Client: The target is ribosome maturation factor RimM from Ralstonia nicotianae.

Target sequence: MRPGAGANPSLPDDLVEVGYVGGAYGVRGWIKVQPHGDAEALLHASTWWLKPAAGAPAVSSDWRVLPVGTSREHSGSVVAGSPAVPDRNVAEALRGCTVWVRRAEFPAPADDEFYWVDLIGSTVVNEQQETLGTVAGLIDNGAHQILRIVDEGGTERLVPFVEVYVKSVDVAGKHIVVDWGLDY

Starting minibinder: PSEEEYYKELFKEKKKRLLEIEKKGYSEEERQEKVLEVLEEAVKELGISYEQLHGIPGEFQTPEEFKKLSTKDLLIVLDQREEDVLEKLRKENQ

Predicted starting complex, target first:
Amino acid sequence: MRPGAGANPSLPDDLVEVGYVGGAYGVRGWIKVQPHGDAEALLHASTWWLKPAAGAPAVSSDWRVLPVGTSREHSGSVVAGSPAVPDRNVAEALRGCTVWVRRAEFPAPADDEFYWVDLIGSTVVNEQQETLGTVAGLIDNGAHQILRIVDEGGTERLVPFVEVYVKSVDVAGKHIVVDWGLDY
Amino acid sequence: PSEEEYYKELFKEKKKRLLEIEKKGYSEEERQEKVLEVLEEAVKELGISYEQLHGIPGEFQTPEEFKKLSTKDLLIVLDQREEDVLEKLRKENQ
């Protein structure tokens, strides 16, 4: 018996989850998508990749590729039409799917801005050039975003993403410098 | 009545009239005329155009297109417009 059978081989390797389908919109098969954050990636992208909703049959793992004909903001959501969704019944069947966009299709960030997905995998060192680990994710504690940093030994460090502690960010170089000790 | 209550009653009345038109079994020509009367009042009372009634670019932009819709589809259009109006009012009152 071989673990790992059934990998999904045709998906792009840079997909980012940006929202979910709330249901059909209108009479012809538009869908209403709730963004997880702002709607910029959804509105900018020409293709959305839909992951099947939780609770789908065990044998169903097929993502649906949506070429986006038209999309627009709608009361804090995004509504979109696609030739891949020809009627309202198909649109309603997509309720609960998560919506993914290729990182390559994101609009360019402003000079002082970072997409959180771009920080994942960055090496984190302190000002003494000691390695704290690699960014594994971010945590929102209500007041600040916090870098979750994990080293090769599995040690987790939580560094607030603020100027007091985060001294430089090199997105292209995958390198972050913090004011933080190894034993903090 | 509150602004929200006003719009809820407006949409309720229009939806009721569309259901009554369906129930009466008019000829298609008469049905379309009756439907247009309801929709014309709706757009006037909402202060919008027909292009804004469905709210999807390139779809159902004119009275002639709307009058041909089934009662089921007309109720979907009005339900979506009502949701949009109420969401806008709630944001304005925050």
């Amino acid at each position: 018996m071989r673990p790992g059978a059934g990998a999904n081989p045709s998906l792009p390797d840079d997909l980012v989850e940006v929202g979910y389908v709330g249901g059909a919109y209108g009479v012809r098969g538009w869908i209403k998508v709730q963004p997880h954050g702002d709607a910029e990636a959804l509105l900018h992208a020409s293709t959305w990749w839909l992951k099947p909703a939780a609770g789908a049959p065990a044998v169903s793992s097929d993502w649906r590729v949506l070429p986006v004909g038209t999309s627009r903001e709608h009361s804090g959501s995004v509504v979109a039409g696609s030739p891949a969704v020809p009627d309202r019944n198909v649109a309603e069947a997509l309720r609960g799917c998560t919506v993914w966009v290729r990182r390559a299709e994101f609009p360019a960030p402003a000079d002082d801005e970072f997409y959180w997905v771009d920080l994942i995998g960055s090496t984190v060192v302190n000002e003494q050039q000691e390695t704290l680990g690699t960014v594994a994710g971010l945590i929102d504690n209500g007041a600040h975003q916090i870098l979750r940093i994990v080293d090769e030994g599995g040690t987790e460090r939580l560094v607030p993403f603020v100027e007091v502690y985060v001294k430089s960010v090199d997105v292209a170089g995958k390198h972050i410098v913090v004011d933080w000790g190894l034993d903090y | 009545p509150s602004e929200e209550e006003y719009y809820k009653e407006l949409f309720k009345e229009k939806k009721k009239r569309l259901l009554e038109i369906e129930k009466k079994g008019y000829s298609e020509e008469e049905r379309q005329e009756k439907v247009l009367e309801v929709l014309e009042e709706a757009v006037k009372e909402l202060g919008i155009s027909y292009e804004q009634l469905h709210g999807i670019p390139g779809e159902f932009q004119t009275p002639e297109e709307f009058k041909k819709l089934s009662t089921k589809d007309l109720l979907i259009v009005l339900d979506q417009r009502e949701e949009d109006v109420l969401e806008k009012l709630r944001k304005e009152n925050q």

Consultant: All structures and outcomes here come from computation, not from experiment.

Client: The first step is Phe60→Glu, replacing a binder loop residue that rests against target Val27 and Arg28. Does it strengthen or weaken the predicted complex?

Consultant: Weakens it. No reliable bound arrangement emerges, perhaps because a carboxylate is a poor cover for nonpolar target Val27. The starting design remains the parent, meaning the best so far.

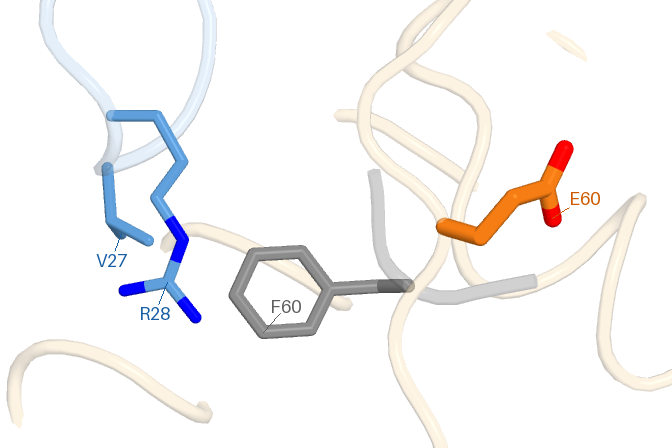
Phe60→Glu beside target Val27 and Arg28, with the old side chain gray, the new one orange and target residues blue. These views use one predicted model apiece and draw its polar contacts as dashes; the text goes by what most predictions agree on, which may be fewer bonds.

Client: Binder Pro57 grazes target Trp30 and Arg72, and binder Val77 grazes target Val27. Do Pro57→Leu, Phe60→Leu and Val77→Leu do anything to binding at all?

Consultant: Yes, they are predicted to weaken it. The binder's placement becomes uncertain. Losing proline may loosen the loop, but no single replacement can be blamed.

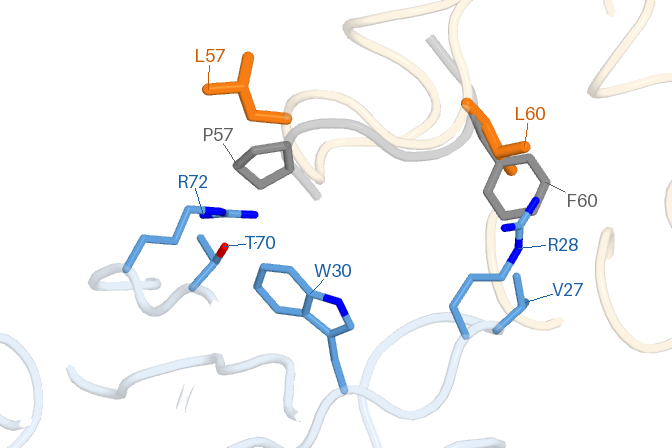
Phe60→Leu and Pro57→Leu near target Val27, Arg28, Trp30 and Arg72.

Client: Gly58 has no stable partner, Asp73 touches target Val27, and Glu87 pairs with target Lys32. Does combining Gly58→Glu, Asp73→Glu and Glu87→Tyr sacrifice binding strength?

Consultant: No, predicted strength improves, and this becomes the parent. Glu58 lies against target Trp30 and forms a salt bridge with target Arg72, Glu73 still touches target Val27, and Tyr87 meets target Ser75. Binder Gln80 and Asp84 gain hydrogen bonds to the target's Gly26 backbone and Ser75, respectively. The new charge pair plausibly helps, though it isn't isolated here.

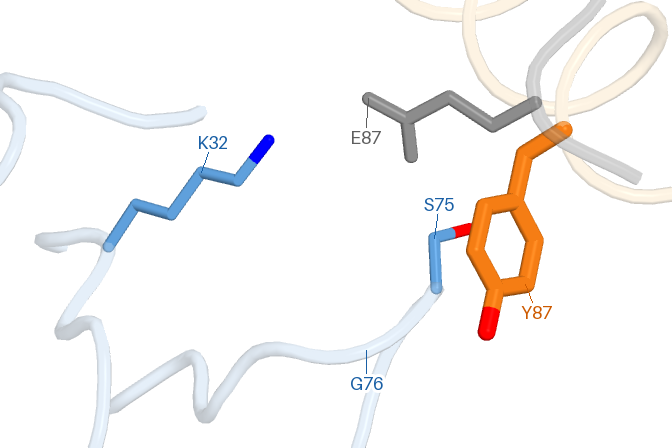
Glu87→Tyr with target Lys32, Ser75 and Gly76.

Client: True or false: Glu58→Arg, replacing that partner of target Trp30 and Arg72, would favor binding relative to the parent.

Consultant: False; it is expected to disfavor binding. Arg58 makes no lasting contact, probably because target Arg72 repels another positive charge.

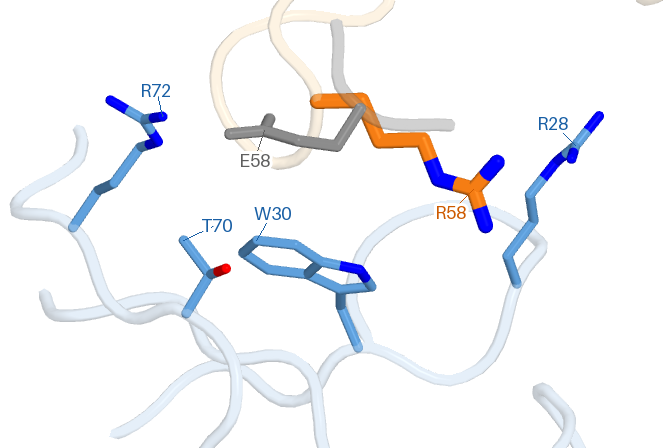
Glu58→Arg with target Arg28, Trp30, Thr70 and Arg72.

Client: Weaker or stronger: the binder with Glu58→Ser and Tyr87→Glu, replacing the partners of target Arg72 and Ser75?

Consultant: Much weaker in the prediction, with no dependable binding position. Glu87 merely restores the starting residue, so the lost salt bridge at 58 is a suspect, although both replacements may matter.

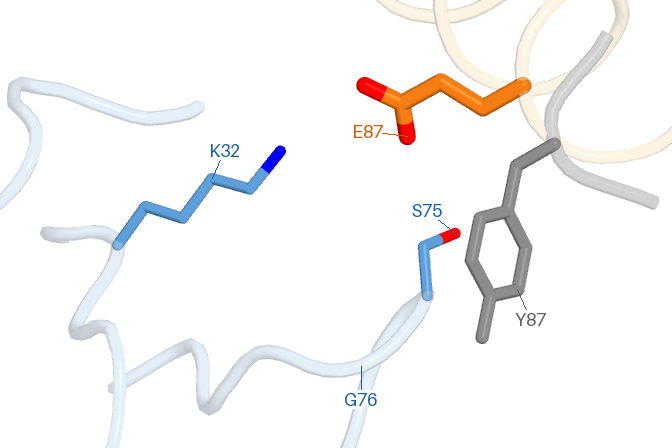
Tyr87→Glu beside target Lys32, Ser75 and Gly76.

Client: Glu59 touches and hydrogen-bonds to target Arg28 and Trp30, while Phe60 covers target Val27 and Arg28. Are Glu59→Arg and Phe60→Tyr tolerated without loss of affinity?

Consultant: No, predicted affinity falls sharply. No trustworthy complex forms. A positive charge beside target Arg28 could be responsible, but so could tyrosine's added hydroxyl.

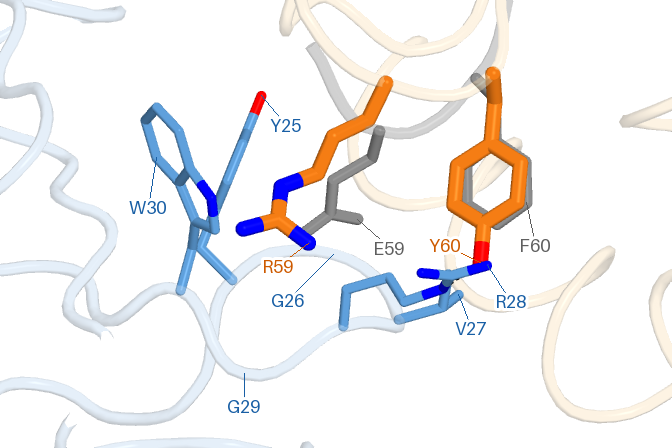
Glu59→Arg and Phe60→Tyr along the target stretch from Tyr25 to Trp30.

Client: Helical Gln80 touches target Tyr25 and hydrogen-bonds to the target's Gly26 backbone. Does Gln80→Tyr, with Glu58→Ser at the salt bridge, strengthen or weaken the complex?

Consultant: Greatly weakens it, as modelled. The docking is unresolved. Serine cannot keep the charge pair, and tyrosine may be too bulky at 80; their effects can't be separated.

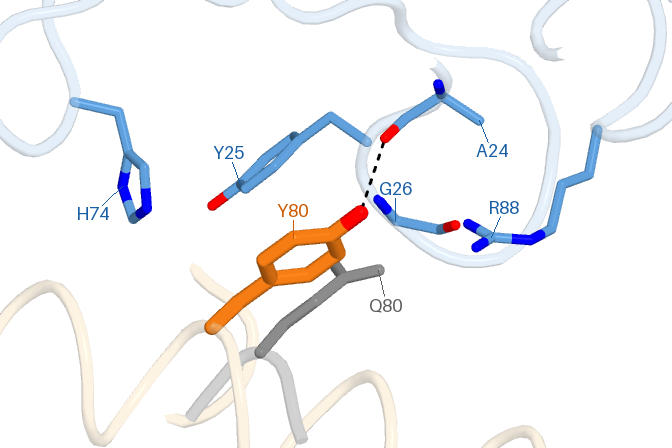
Gln80→Tyr near target Tyr25, Gly26, His74 and Arg88.

Client: Do His54→Leu, Gln80→Tyr and Tyr87→Leu affect binding at all? The old residues lean on target Gly26, Tyr25 and Ser75, respectively.

Consultant: Yes, computed binding is far weaker, again without a reliable placement. Tyr80 is shared with the previous step, which casts suspicion on it without proving anything.

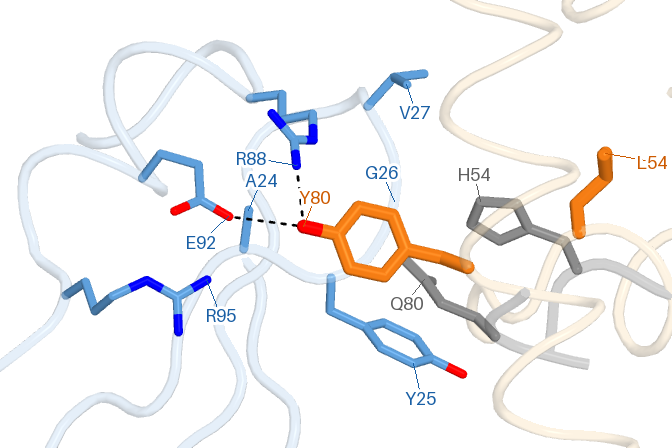
Gln80→Tyr and His54→Leu near target Tyr25, Gly26, Val27 and Arg88.

Client: Does Glu58→Lys, on its own at the contact with target Trp30 and Arg72, sacrifice binding strength?

Consultant: Yes, a great deal of predicted strength goes, and the binder finds no convincing position. Like the arginine result, this suggests that target Arg72 favors an acidic neighbor.

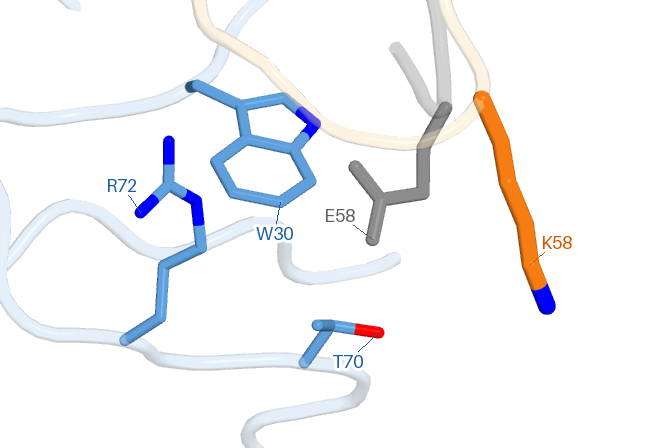
Glu58→Lys with target Trp30, Thr70 and Arg72.

Client: Loop residue Ile56 nestles against target Tyr25 and Trp30. True or false: Ile56→Glu would favor binding over the parent.

Consultant: False; it is predicted to disfavor binding. Glu56 touches target Tyr25 and Gly26 and hydrogen-bonds to the target's Val27 backbone, but both it and binder Glu58 lose their packing against target Trp30. The new bond apparently cannot repay the lost hydrophobic contact.

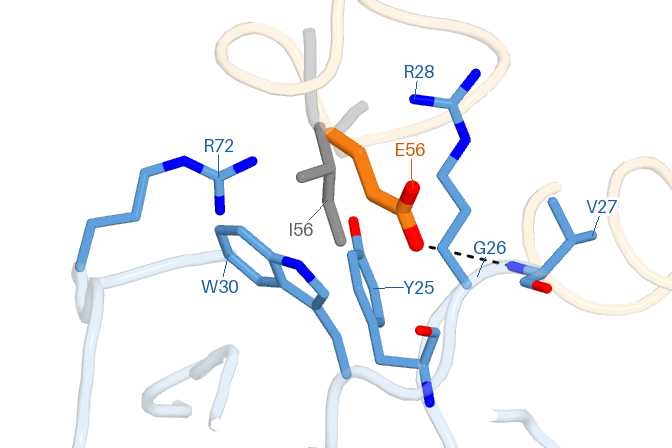
Ile56→Glu among target Tyr25, Gly26, Val27 and Trp30.

Client: Weaker or stronger: the binder with Gln80→Asp, where glutamine meets target Tyr25 and the Gly26 backbone?

Consultant: Stronger, by prediction, so it becomes the parent. Asp80 keeps both contacts. Binder Ile56 gains target Val79, while binder Glu59 gains target Gly26 and Val27 but loses its hydrogen bond to target Trp30. The shorter side chain may let the loop settle closer.

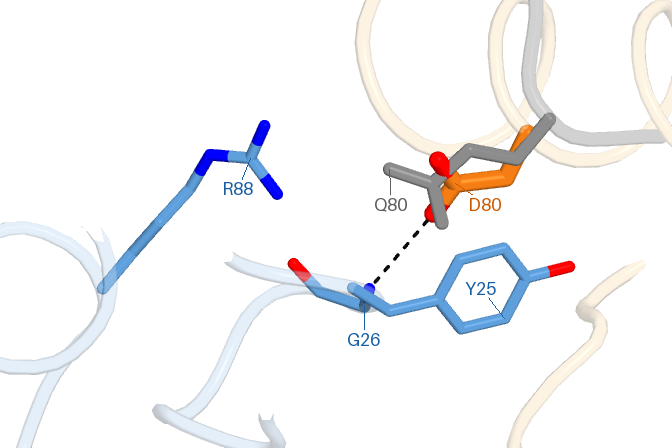
Gln80→Asp with target Tyr25, Gly26 and Arg88.

Client: Loop residue Gln61 has no persistent target contact. Is Gln61→Ala tolerated without loss of affinity?

Consultant: No, modelled affinity is lost. Alanine has no partner either, yet binder His54, Ile56 and Glu59 lose their packing with target Gly26, Val79 and Val27, respectively. Direct contacts don't explain this; the loop's shape may change.

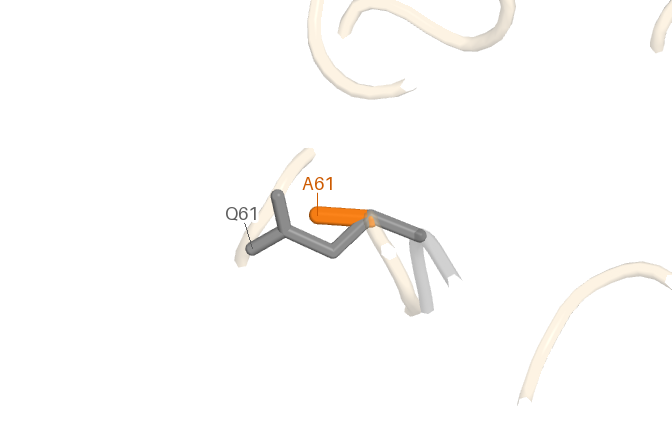
Gln61→Ala, with no target residue near enough to draw.

Client: Phe60 covers target Val27 and Arg28, and helical Glu83 forms a salt bridge with target Lys32. Do Phe60→Pro and Glu83→Asn strengthen or weaken the complex?

Consultant: They weaken the predicted complex. Pro60 keeps both contacts, but Asn83 has none. Binder His54 moves from target Gly26 to Tyr25, and binder Gly55 and Asp84 lose hydrogen bonds to target Arg72 and Tyr25. The missing salt bridge is a plausible cause.

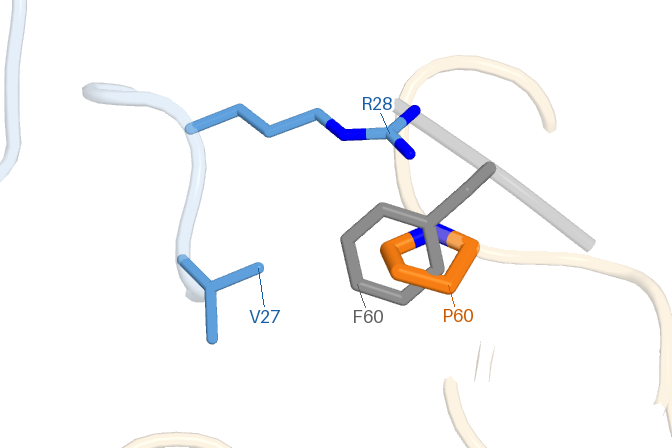
Phe60→Pro beside target Val27 and Arg28.

Client: His54, in a helix just before the loop, touches target Gly26. Does His54→Gly together with Phe60→Pro do anything to binding?

Consultant: Yes, it strengthens predicted binding, and both enter the parent. Gly54 only brushes target Tyr25, while Pro60 holds target Val27 and Arg28. Binder Ile56 and Pro57 gain contact with target Arg72, and binder Glu65 pairs with target Arg28. Binder Gly55 and Asp84 lose the same hydrogen bonds as in the previous step. Proline may brace the loop, with the benefit depending on glycine at 54, keeping Glu83, or both.

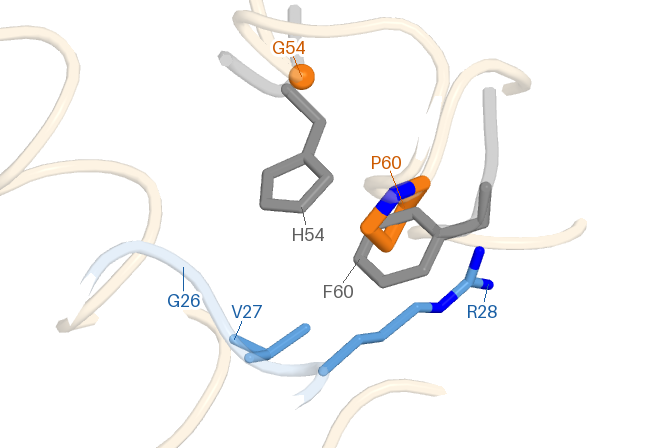
Phe60→Pro and His54→Gly with target Gly26, Val27 and Arg28.

Client: Gly55 skims target Tyr25 and His74, and Arg81 hydrogen-bonds to target Tyr25. Do Gly55→Glu and Arg81→Leu sacrifice binding strength?

Consultant: Yes, computed strength drops steeply. Glu55 hydrogen-bonds to target His74, but Leu81 has no partner. The salt bridges to target Arg72 and Arg28 disappear, as does Ile56's contact with target Val79. A side chain at 55 may displace the loop, though either replacement could contribute.

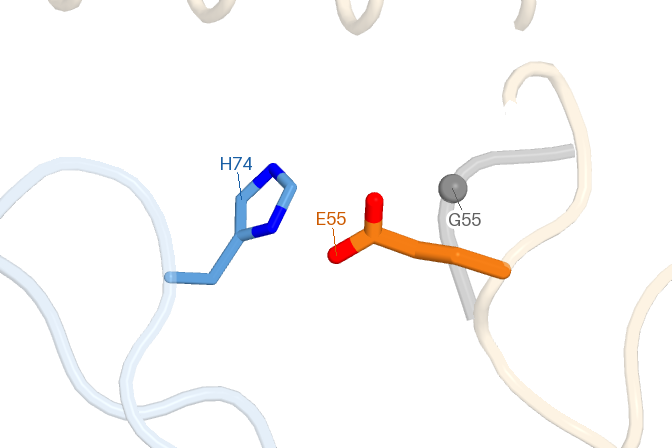
Gly55→Glu near target His74, with the old binder overlaid on the new pose.

Client: Leu69 grazes target Val27, Ile76 sits against target Gly26, Val27 and Arg88, and Glu83 pairs with target Lys32. True or false: Leu69→Ile, Ile76→Arg and Glu83→Leu would favor binding over the parent.

Consultant: False; they are expected to disfavor it strongly. Ile69 has no stable contact, Arg76 brings positive charge near target Arg88, and Leu83 scarcely reaches target Lys32. Repulsion and the lost salt bridge probably both hurt.

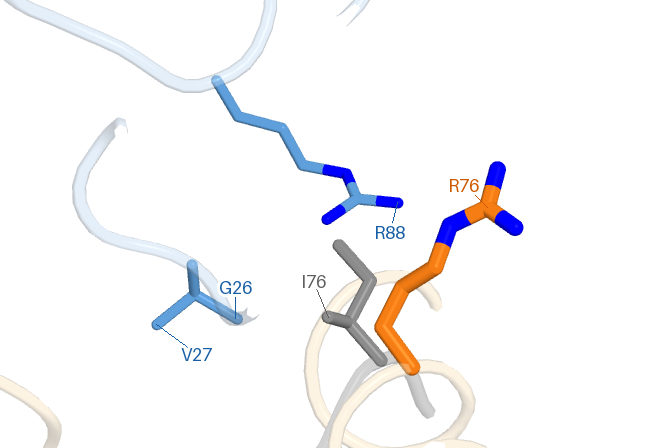
Ile76→Arg with target Gly26, Val27 and Arg88.

Client: Gly54 brushes target Tyr25, Glu59 hydrogen-bonds to the target backbone at Val27 and Arg28, and Asp80 does so at Gly26. Weaker or stronger: the binder with Gly54→Ser, Glu59→Asp and Asp80→Pro?

Consultant: Far weaker, as predicted, with no credible docking. Aspartate may be too short at 59, and proline may distort the helix at 80, but neither is tested alone.

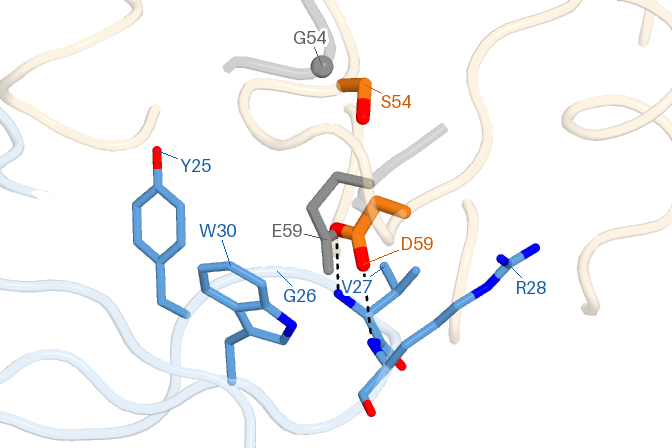
Glu59→Asp and Gly54→Ser near target Tyr25, Val27, Arg28 and Trp30.

Client: Glu65 pairs with target Arg28, Ile76 covers target Gly26, Val27 and Arg88, and Tyr87 lies on target Ser75 and Gly76. Are Glu65→Asn, Ile76→Asp and Tyr87→His tolerated without loss of affinity?

Consultant: No, much of the predicted affinity is lost. Asp76 forms a salt bridge with target Arg88, but Asn65 has no partner and His87 only grazes target Gln34. The binder shifts, gaining backbone hydrogen bonds through its Gly55 while its Ile56 leaves target Tyr25, Trp30 and Arg72. The new polar contacts seem a poor trade for that packing.

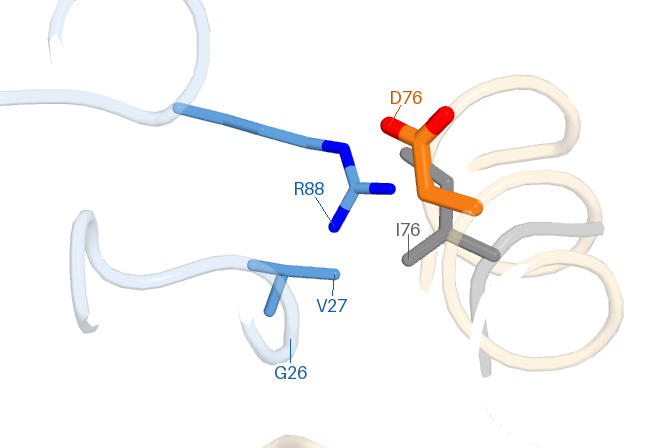
Ile76→Asp with target Gly26, Val27 and Arg88.

Client: Which design is best overall?

Consultant: The one carrying His54→Gly, Gly58→Glu, Phe60→Pro, Asp73→Glu, Gln80→Asp and Glu87→Tyr. It is predicted to bind far better than the start, with a confidently modelled interface.

Its sequence: PSEEEYYKELFKEKKKRLLEIEKKGYSEEERQEKVLEVLEEAVKELGISYEQLGGIPEEPQTPEEFKKLSTKELLIVLDDREEDVLYKLRKENQ

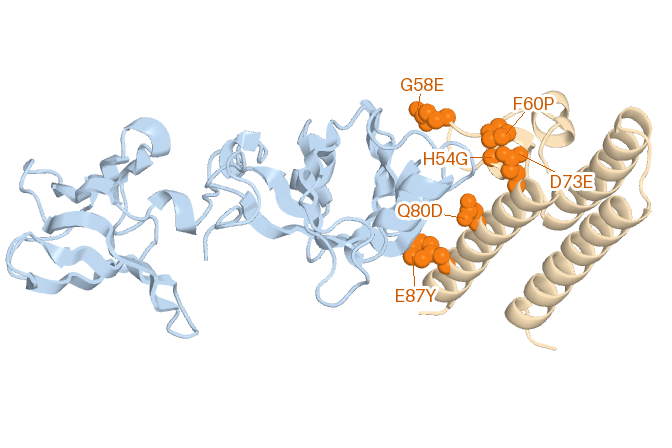
The whole final complex, with the target pale blue, the binder pale orange and side chains that differ from the start as orange spheres.

Client: What does this target want from a binder?

Consultant: The predictions favor a binder loop with hydrophobic Ile56 against target Tyr25 and Trp30, acidic Glu58 beside target Arg72, and Glu59 reaching the target backbone at Val27 and Arg28. Pro60 is favored together with Gly54, and Gln61 is worth keeping despite having no direct partner.

On the binder's helices, they favor nonpolar Ile76 over target Val27, short Asp80 at the target's Gly26 backbone, Arg81 bonding to target Tyr25, and aromatic Tyr87 over target Ser75. Acids at binder 65 and 83 complement target Arg28 and Lys32. Apart from Asp80, these helical preferences rest on combined replacements.

They argue against positive charge at 58 and glutamate at 56 or 60. Less certainly, they discourage charge at 76, arginine at 59, tyrosine or proline at 80, and new polar contacts that cost the loop its packing.